# Minibinder substitutions against a bacterial CbrC family protein

Target, a bacterial CbrC family protein: MATDLPIFKYHPNPLATGSIVQSPVACECCGEKTGYIYKASFYAIEEVNAICPWCIRSGKAAEMFKGSYSDDWPLQQAGLSEEIISEVTERTPGFESWQQEVWLTHCNDACAYLGDASKDDVGKLADGIGYIDDGQQWSSENYLELGKYYESKGSPALYKFQCLHCQKILFGIDAC

Starting binder: MDLSPLIEDKETALFVLRLAEELRETDDEEVMQEIKDLILDIFDEFGIDPPKSMKHGSVYQFRHILKKVVDVLEEAQ

A model of the two together, with the target as the first chain:
């Protein structure tokens, strides 16, 4: 552990996922060279390219630029409280997606984002460890076939999540 | 981006708001792309230069940023 990075309930290891990287660039929100910059999507009417993790955690960057790191629509459709939605979308680092980022939900809460699925994660789907949360029923044979072709950061993309309450593993699927 | 030219044209601003509402209600990507193209054409006519992610991103990323545009347009009323 090389630093005192902020703790994000819904994105616990943003260095490992690559959503936050080491960088000498100054944060556009606080003006400080904190050593780390957010490197995924930020949705605002102005172009913002450098936000440090502390300005994410505090909500200052989202407030200053009137922006968000994730789409609130899927969380609203799941019926989550505004407190949870604002935490995920305004105070949690997002992740890079091909076309659509859908923050997965379970047990009346947002799940924790754990990064791109590994080949090992995908290999376990046919064994009933985790599931793809896309509104379809996947057979064991479908999961085995997916496992033959899956590559991390390829197409389709699989985004790994874990329920904070029951620890179930869920995957979002996205295609370029 | 500077939305002032659109804010001052109330009829067109209301049309954009209706298009944004339709974009939220459809799951047809071709319809979403048509709405995106129309809104970007309106922005071009009004001299509005949107961010790169809005011009070149997916229809879902466009929809997400468009919500911020809607907030500005509605607040200006």
């Amino acid at each position: 552990m090389a630093t005192d990075l902020p703790i994000f309930k819904y994105h616990p290891n943003p260095l490992a996922t690559g959503s936050i990287v080491q960088s000498p660039v100054a944060c556009e929100c606080c003006g400080e060279k904190t050593g780390y910059i957010y490197k995924a999507s930020f949705y605002a009417i102005e172009e913002v390219n450098a936000i440090c993790p502390w300005c994410i955690r505090s909500g200052k960057a989202a407030e200053m630029f009137k922006g968000s790191y994730s789409d609130d629509w899927p969380l609203q459709q799941a019926g989550l409280s505004e407190e949870i939605i604002s935490e995920v979308t305004e105070r949690t680092p997002g992740f890079e997606s091909w076309q659509q980022e859908v923050w997965l939900t379970h047990c009346n809460d947002a799940c924790a984002y754990l990064g791109d699925a590994s080949k090992d994660d995908v290999g376990k789907l046919a064994d009933g460890i985790g599931y793809i949360d896309d509104g379809q029923q996947w057979s064991s044979e479908n999961y085995l076939e997916l496992g033959k072709y899956y590559e991390s950061k390829g197409s389709p993309a699989l985004y790994k999540f874990q329920c904070l309450h029951c620890q179930k593993i869920l995957f979002g699927i996205d295609a370029c | 981006m500077d939305l002032s030219p659109l804010i001052e044209d109330k009829e067109t601003a209301l049309f954009v708001l209706r298009l944004a509402e339709e974009l939220r209600e459809t799951d047809d990507e071709e319809v979403m792309q048509e709405i995106k193209d129309l809104i970007l054409d309106i922005f071009d006519e009004f001299g509005i230069d949107p961010p790169k992610s809005m011009k070149h991103g997916s229809v879902y990323q466009f929809r997400h940023i468009l919500k911020k545009v809607v907030d500005v347009l509605e607040e200006a009323q």

All structures here are models, and each gain, loss or tie in binding is computed rather than measured.

## Q61K

The first mutant, Q61K in binder helix 5, is predicted to bind better than the starting design. Glutamine only rests against target Y43. Lysine keeps that contact and adds a hydrogen bond to the target's S97 backbone and a salt bridge with its E101, so reach and positive charge probably both help. This mutant becomes the reference.

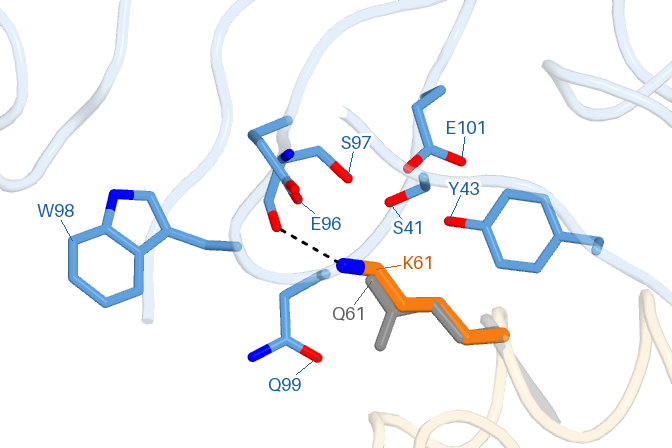
Q61K near target Y43, S97 and E101, with the old side chain gray, the new one orange and target residues blue. Here and below, any dashes link polar atoms that lie close in one sampled model; only those that persist from model to model count as bonds in the text.

## K61L

K61L is expected to reduce affinity sharply, and no reliable bound arrangement emerges. Leucine's branched hydrocarbon cannot replace lysine's bonds to target S97 and E101, and probably fits this polar site poorly.

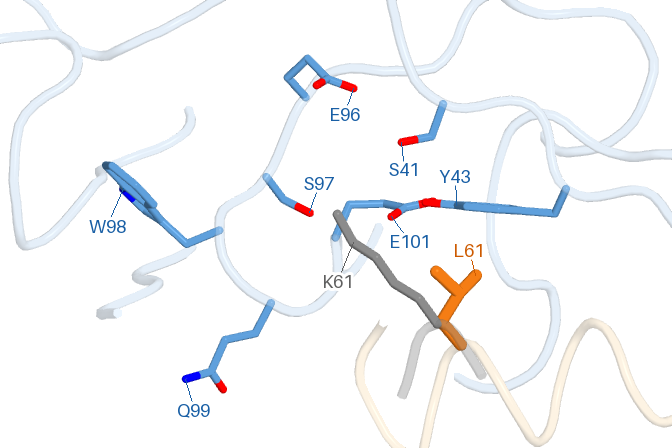
K61L with target Y43, S97 and E101.

## H64F

H64F, in helix 5, is predicted to bind about as well as the reference and is not kept. Histidine lies against target Y43 and D71 and hydrogen-bonds to target S68. Phenylalanine trades that bond for packing on the target's S68 and S70, suggesting the bond is dispensable.

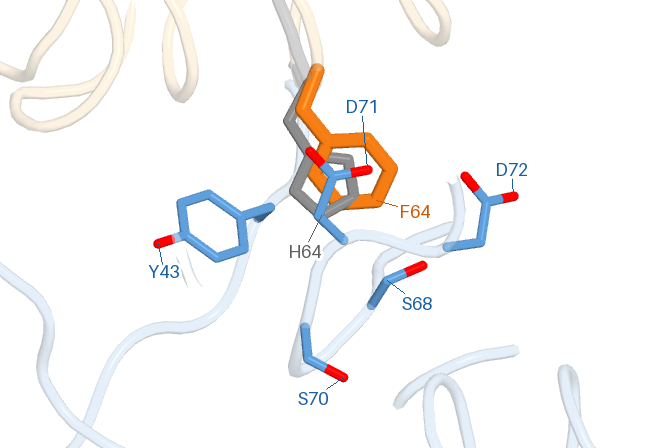
H64F with target Y43, S68, S70 and D71.

## S58Q

With the loop substitution S58Q, the binder is predicted to bind far worse. Serine nestles against target Q99 and hydrogen-bonds to its backbone. Glutamine may be too long for so close an approach, though the mutant yields no dependable complex to inspect.

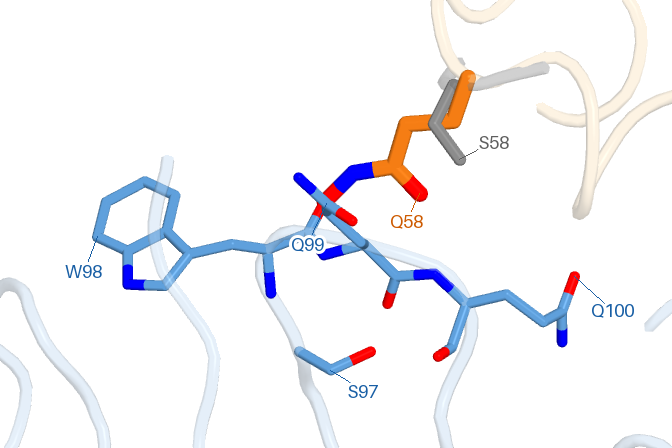
S58Q with target W98, Q99 and Q100.

## M1F

At the N-terminus, M1F is expected to reduce affinity. Both residues touch target I45 and share a backbone hydrogen bond with it, so the local contacts offer no explanation. The rigid ring may disturb its surroundings: binder P51 leaves target I45, and binder K68 shifts onto it from target Y43.

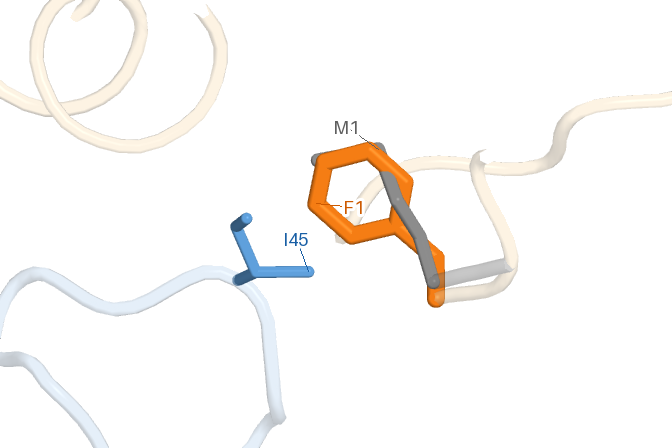
M1F with target I45.

## V69Q

The helix 5 mutant V69Q is predicted to bind much worse, with no trustworthy docked structure. Valine only grazes target I45, too little contact to explain the loss. A longer, polar side chain may upset the binder's own packing.

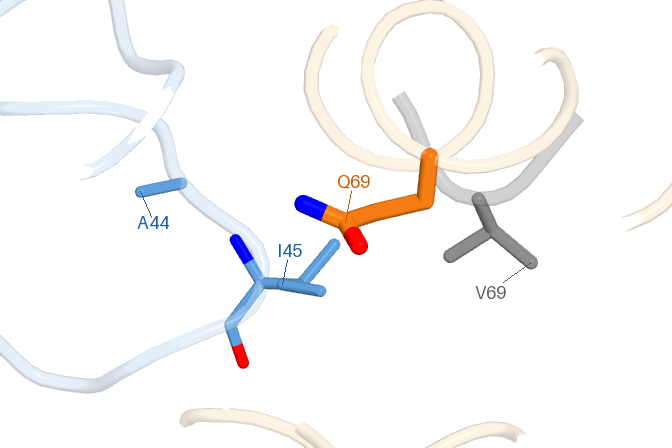
V69Q laid onto the earlier design's pose, with target A44 and I45.

## K68H

K68H, also in helix 5, is expected to enhance affinity and becomes the reference. Lysine lies along target Y43, A44 and G67 and hydrogen-bonds to target S68. Histidine keeps that bond and adds others to the target backbone at Y43, K66 and S68; a compact ring that both donates and accepts hydrogen bonds seems to suit these loops. Binder R24 also engages target D72 and W73, while binder K61 and K67 lose their salt bridges.

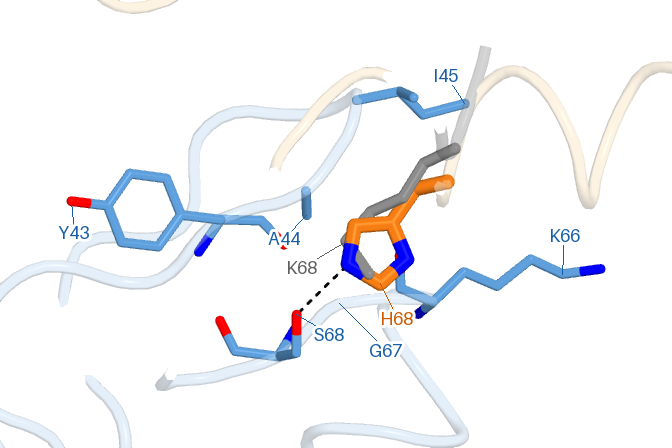
K68H with target Y43, K66, G67 and S68.

## K67M

Next door, K67M is predicted to bind worse. Lysine sits against the acidic target D72, whereas methionine finds no lasting partner, and binder R24 loses its own bridge to that aspartate. Positive charge appears useful here even without a steady salt bridge.

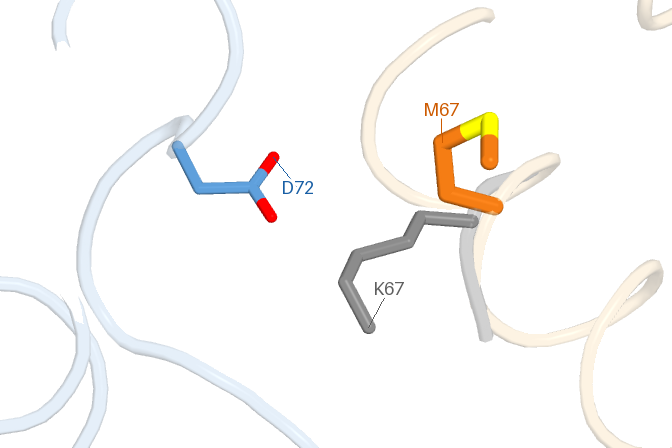
K67M with target D72.

## K52G

K52G, in helix 4, is expected to leave affinity essentially unchanged and is not adopted. Neither residue touches the target consistently, and the loss of binder M1's hydrogen bond with target E46 has little apparent cost.

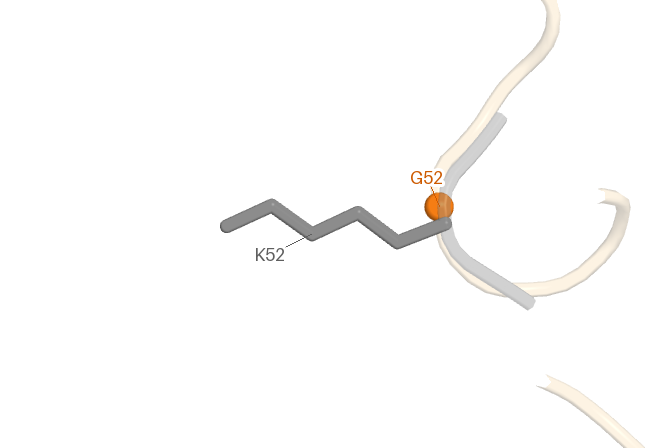
K52G, with no target residue close enough to draw.

## R63K

The helix 5 mutant R63K is predicted to bind far worse. Arginine forms a salt bridge with target D71 and lies against target W73. Lysine holds neither contact, and binder R24 loses its bonds to target D72 and W73. Charge alone seems insufficient: arginine's flat guanidinium group can pair with a carboxylate while resting on an aromatic ring.

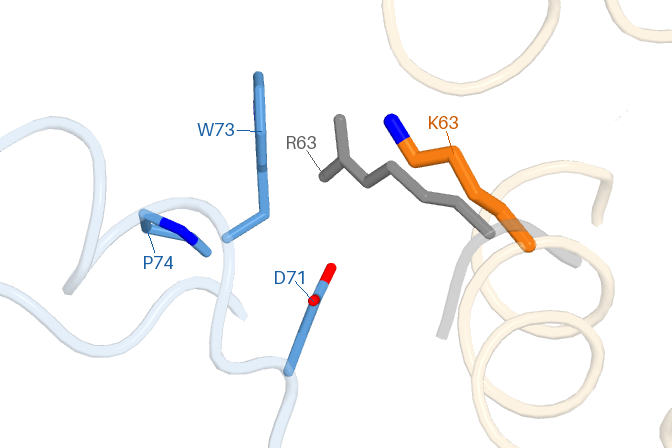
R63K with target D71, W73 and P74.

## R24L

In helix 2, R24L is expected to reduce affinity. Arginine bridges to target D72, packs against target W73, and hydrogen-bonds to the target's W73 backbone and Q76. Leucine merely brushes the tryptophan. Binder K67 picks up salt bridges to target D71 and D72, apparently without making up the loss.

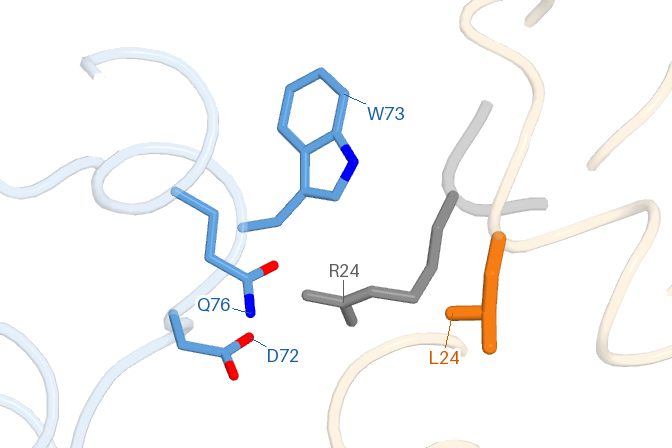
R24L with target D72, W73 and Q76.

## R63S

R63S is predicted to bind worse. Serine is too short to hold target D71 or W73, and binder R24 again loses bonds, suggesting that the arginines support each other. The contacts do not settle why serine costs less than lysine.

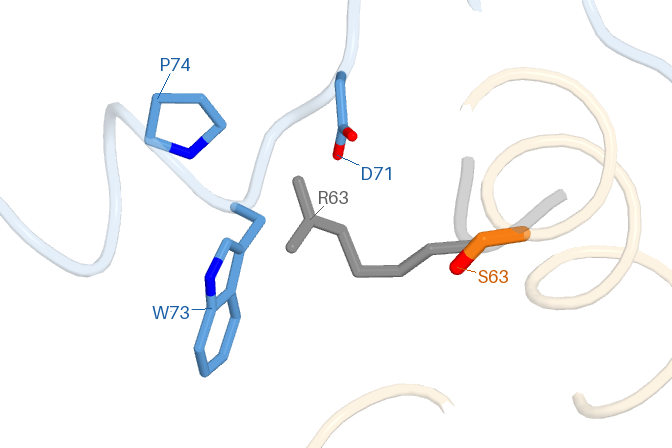
R63S with target D71, W73 and P74.

## K61Y

K61Y is expected to reduce affinity. Like lysine, tyrosine packs on target Y43 and hydrogen-bonds to target S97. It lacks lysine's hydrogen bond to that tyrosine but reaches the target's W98 backbone and Q99. Lost charge near target E101 may outweigh these additions, although the reference shows no steady salt bridge there.

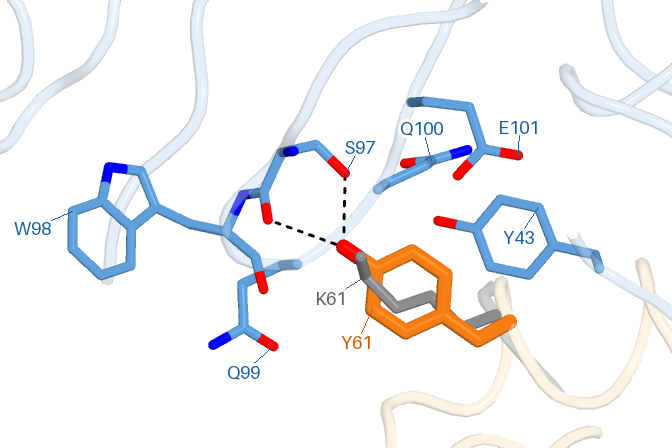
K61Y with target Y43, S97, W98, Q99 and E101.

## I65W

The helix 5 mutant I65W is predicted to bind better and is the new reference. Isoleucine touches target Y43; tryptophan packs on target A44 and hydrogen-bonds to its backbone, a role suited to the indole NH. Binder M54 now covers target Y43, and binder K61 regains its bridge to target E101. These gains seem to outweigh hydrogen bonds lost by binder M1 and R24.

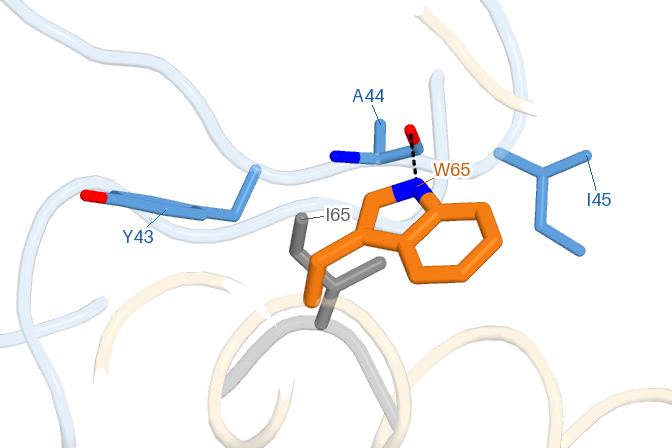
I65W with target Y43, A44 and I45.

## K67R

No appreciable change in affinity is expected from K67R, so lysine stays. Arginine turns simple contact with target D72 into a salt bridge. Taken with the methionine result, this suggests either positive side chain will serve.

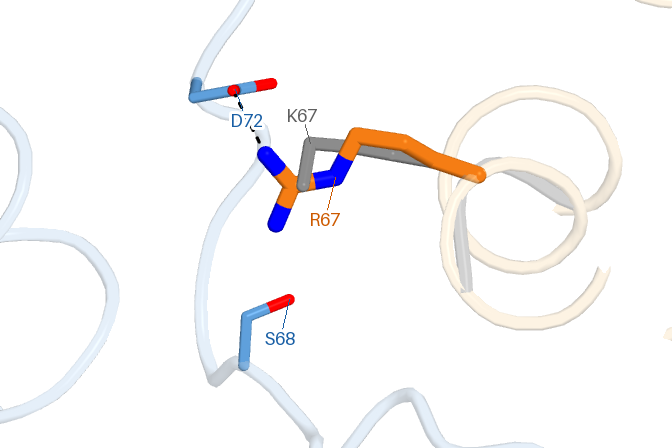
K67R with target S68 and D72.

## L3I

L3I, in helix 1, is predicted to bind much like the reference and is not carried forward. Leucine only skims target I45, and isoleucine makes no persistent contact. Elsewhere, binder R63 gains contacts with target D71 and W73 while binder W65 loses its packing on target A44.

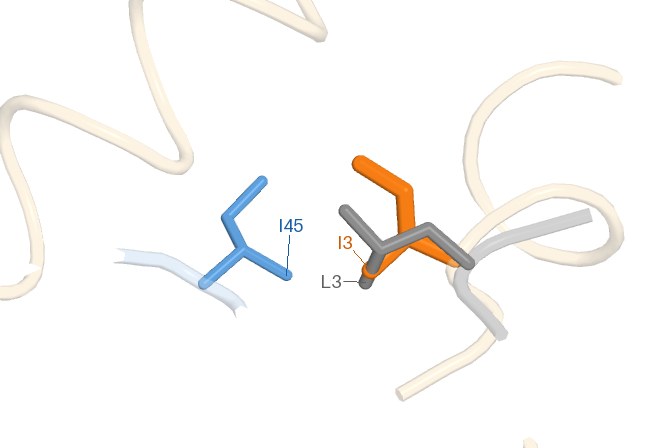
L3I with target I45.

## H64A

H64A is expected to enhance affinity and becomes the reference. Alanine gives up histidine's hydrogen bonds to target S68 and S70 but still touches target Y43 and D71. Binder R63 engages target D71 and W73, and binder R24 regains its bond to that tryptophan's backbone, though L3I brings the same gains without benefit. Since phenylalanine made no difference earlier, alanine's small size or helix preference may be what helps.

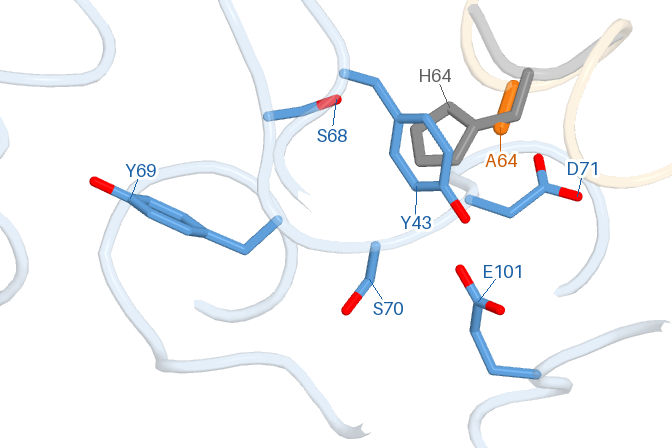
H64A with target Y43, S68, S70 and D71.

## The resulting design

The best design combines Q61K, K68H, I65W and H64A. It is predicted to bind far better than the start, with a confidently modelled interface.

Final binder: MDLSPLIEDKETALFVLRLAEELRETDDEEVMQEIKDLILDIFDEFGIDPPKSMKHGSVYKFRAWLKHVVDVLEEAQ

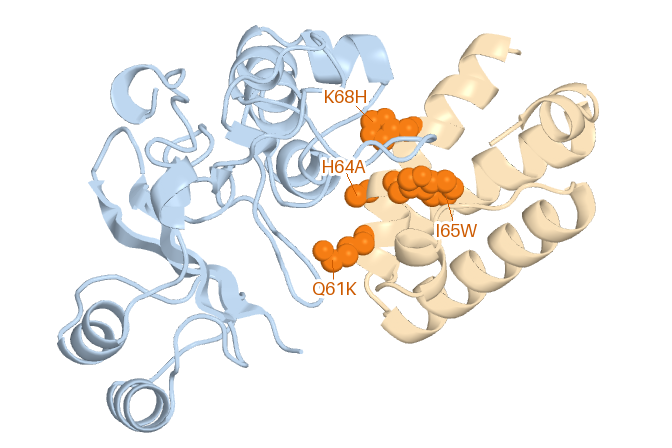
The final complex, with the target pale blue, the binder pale orange and side chains that differ from the start as orange spheres.

## What this target wants

The predictions favor an interface built on binder helix 5, around target Y43. They prefer lysine at binder position 61, facing target S97 and E101, and a small alanine at 64. Binder W65 and H68 supply rings that hydrogen-bond to the target's loop backbone around A44 and K66.

At the target's D71, D72 and W73, the models favor arginine at binder positions 24 and 63, and lysine or arginine at 67. They also favor keeping binder S58 against target Q99, and binder M1 and V69 near target I45. Binder positions 3 and 52 tolerate the substitutions tried.

The largest predicted losses, and the clearest things to avoid in the binder, are leucine at 61, glutamine at 58 or 69, and lysine at 63. Removing the positive charge at 24, 61, 63 or 67 is expected to reduce affinity in every case tried.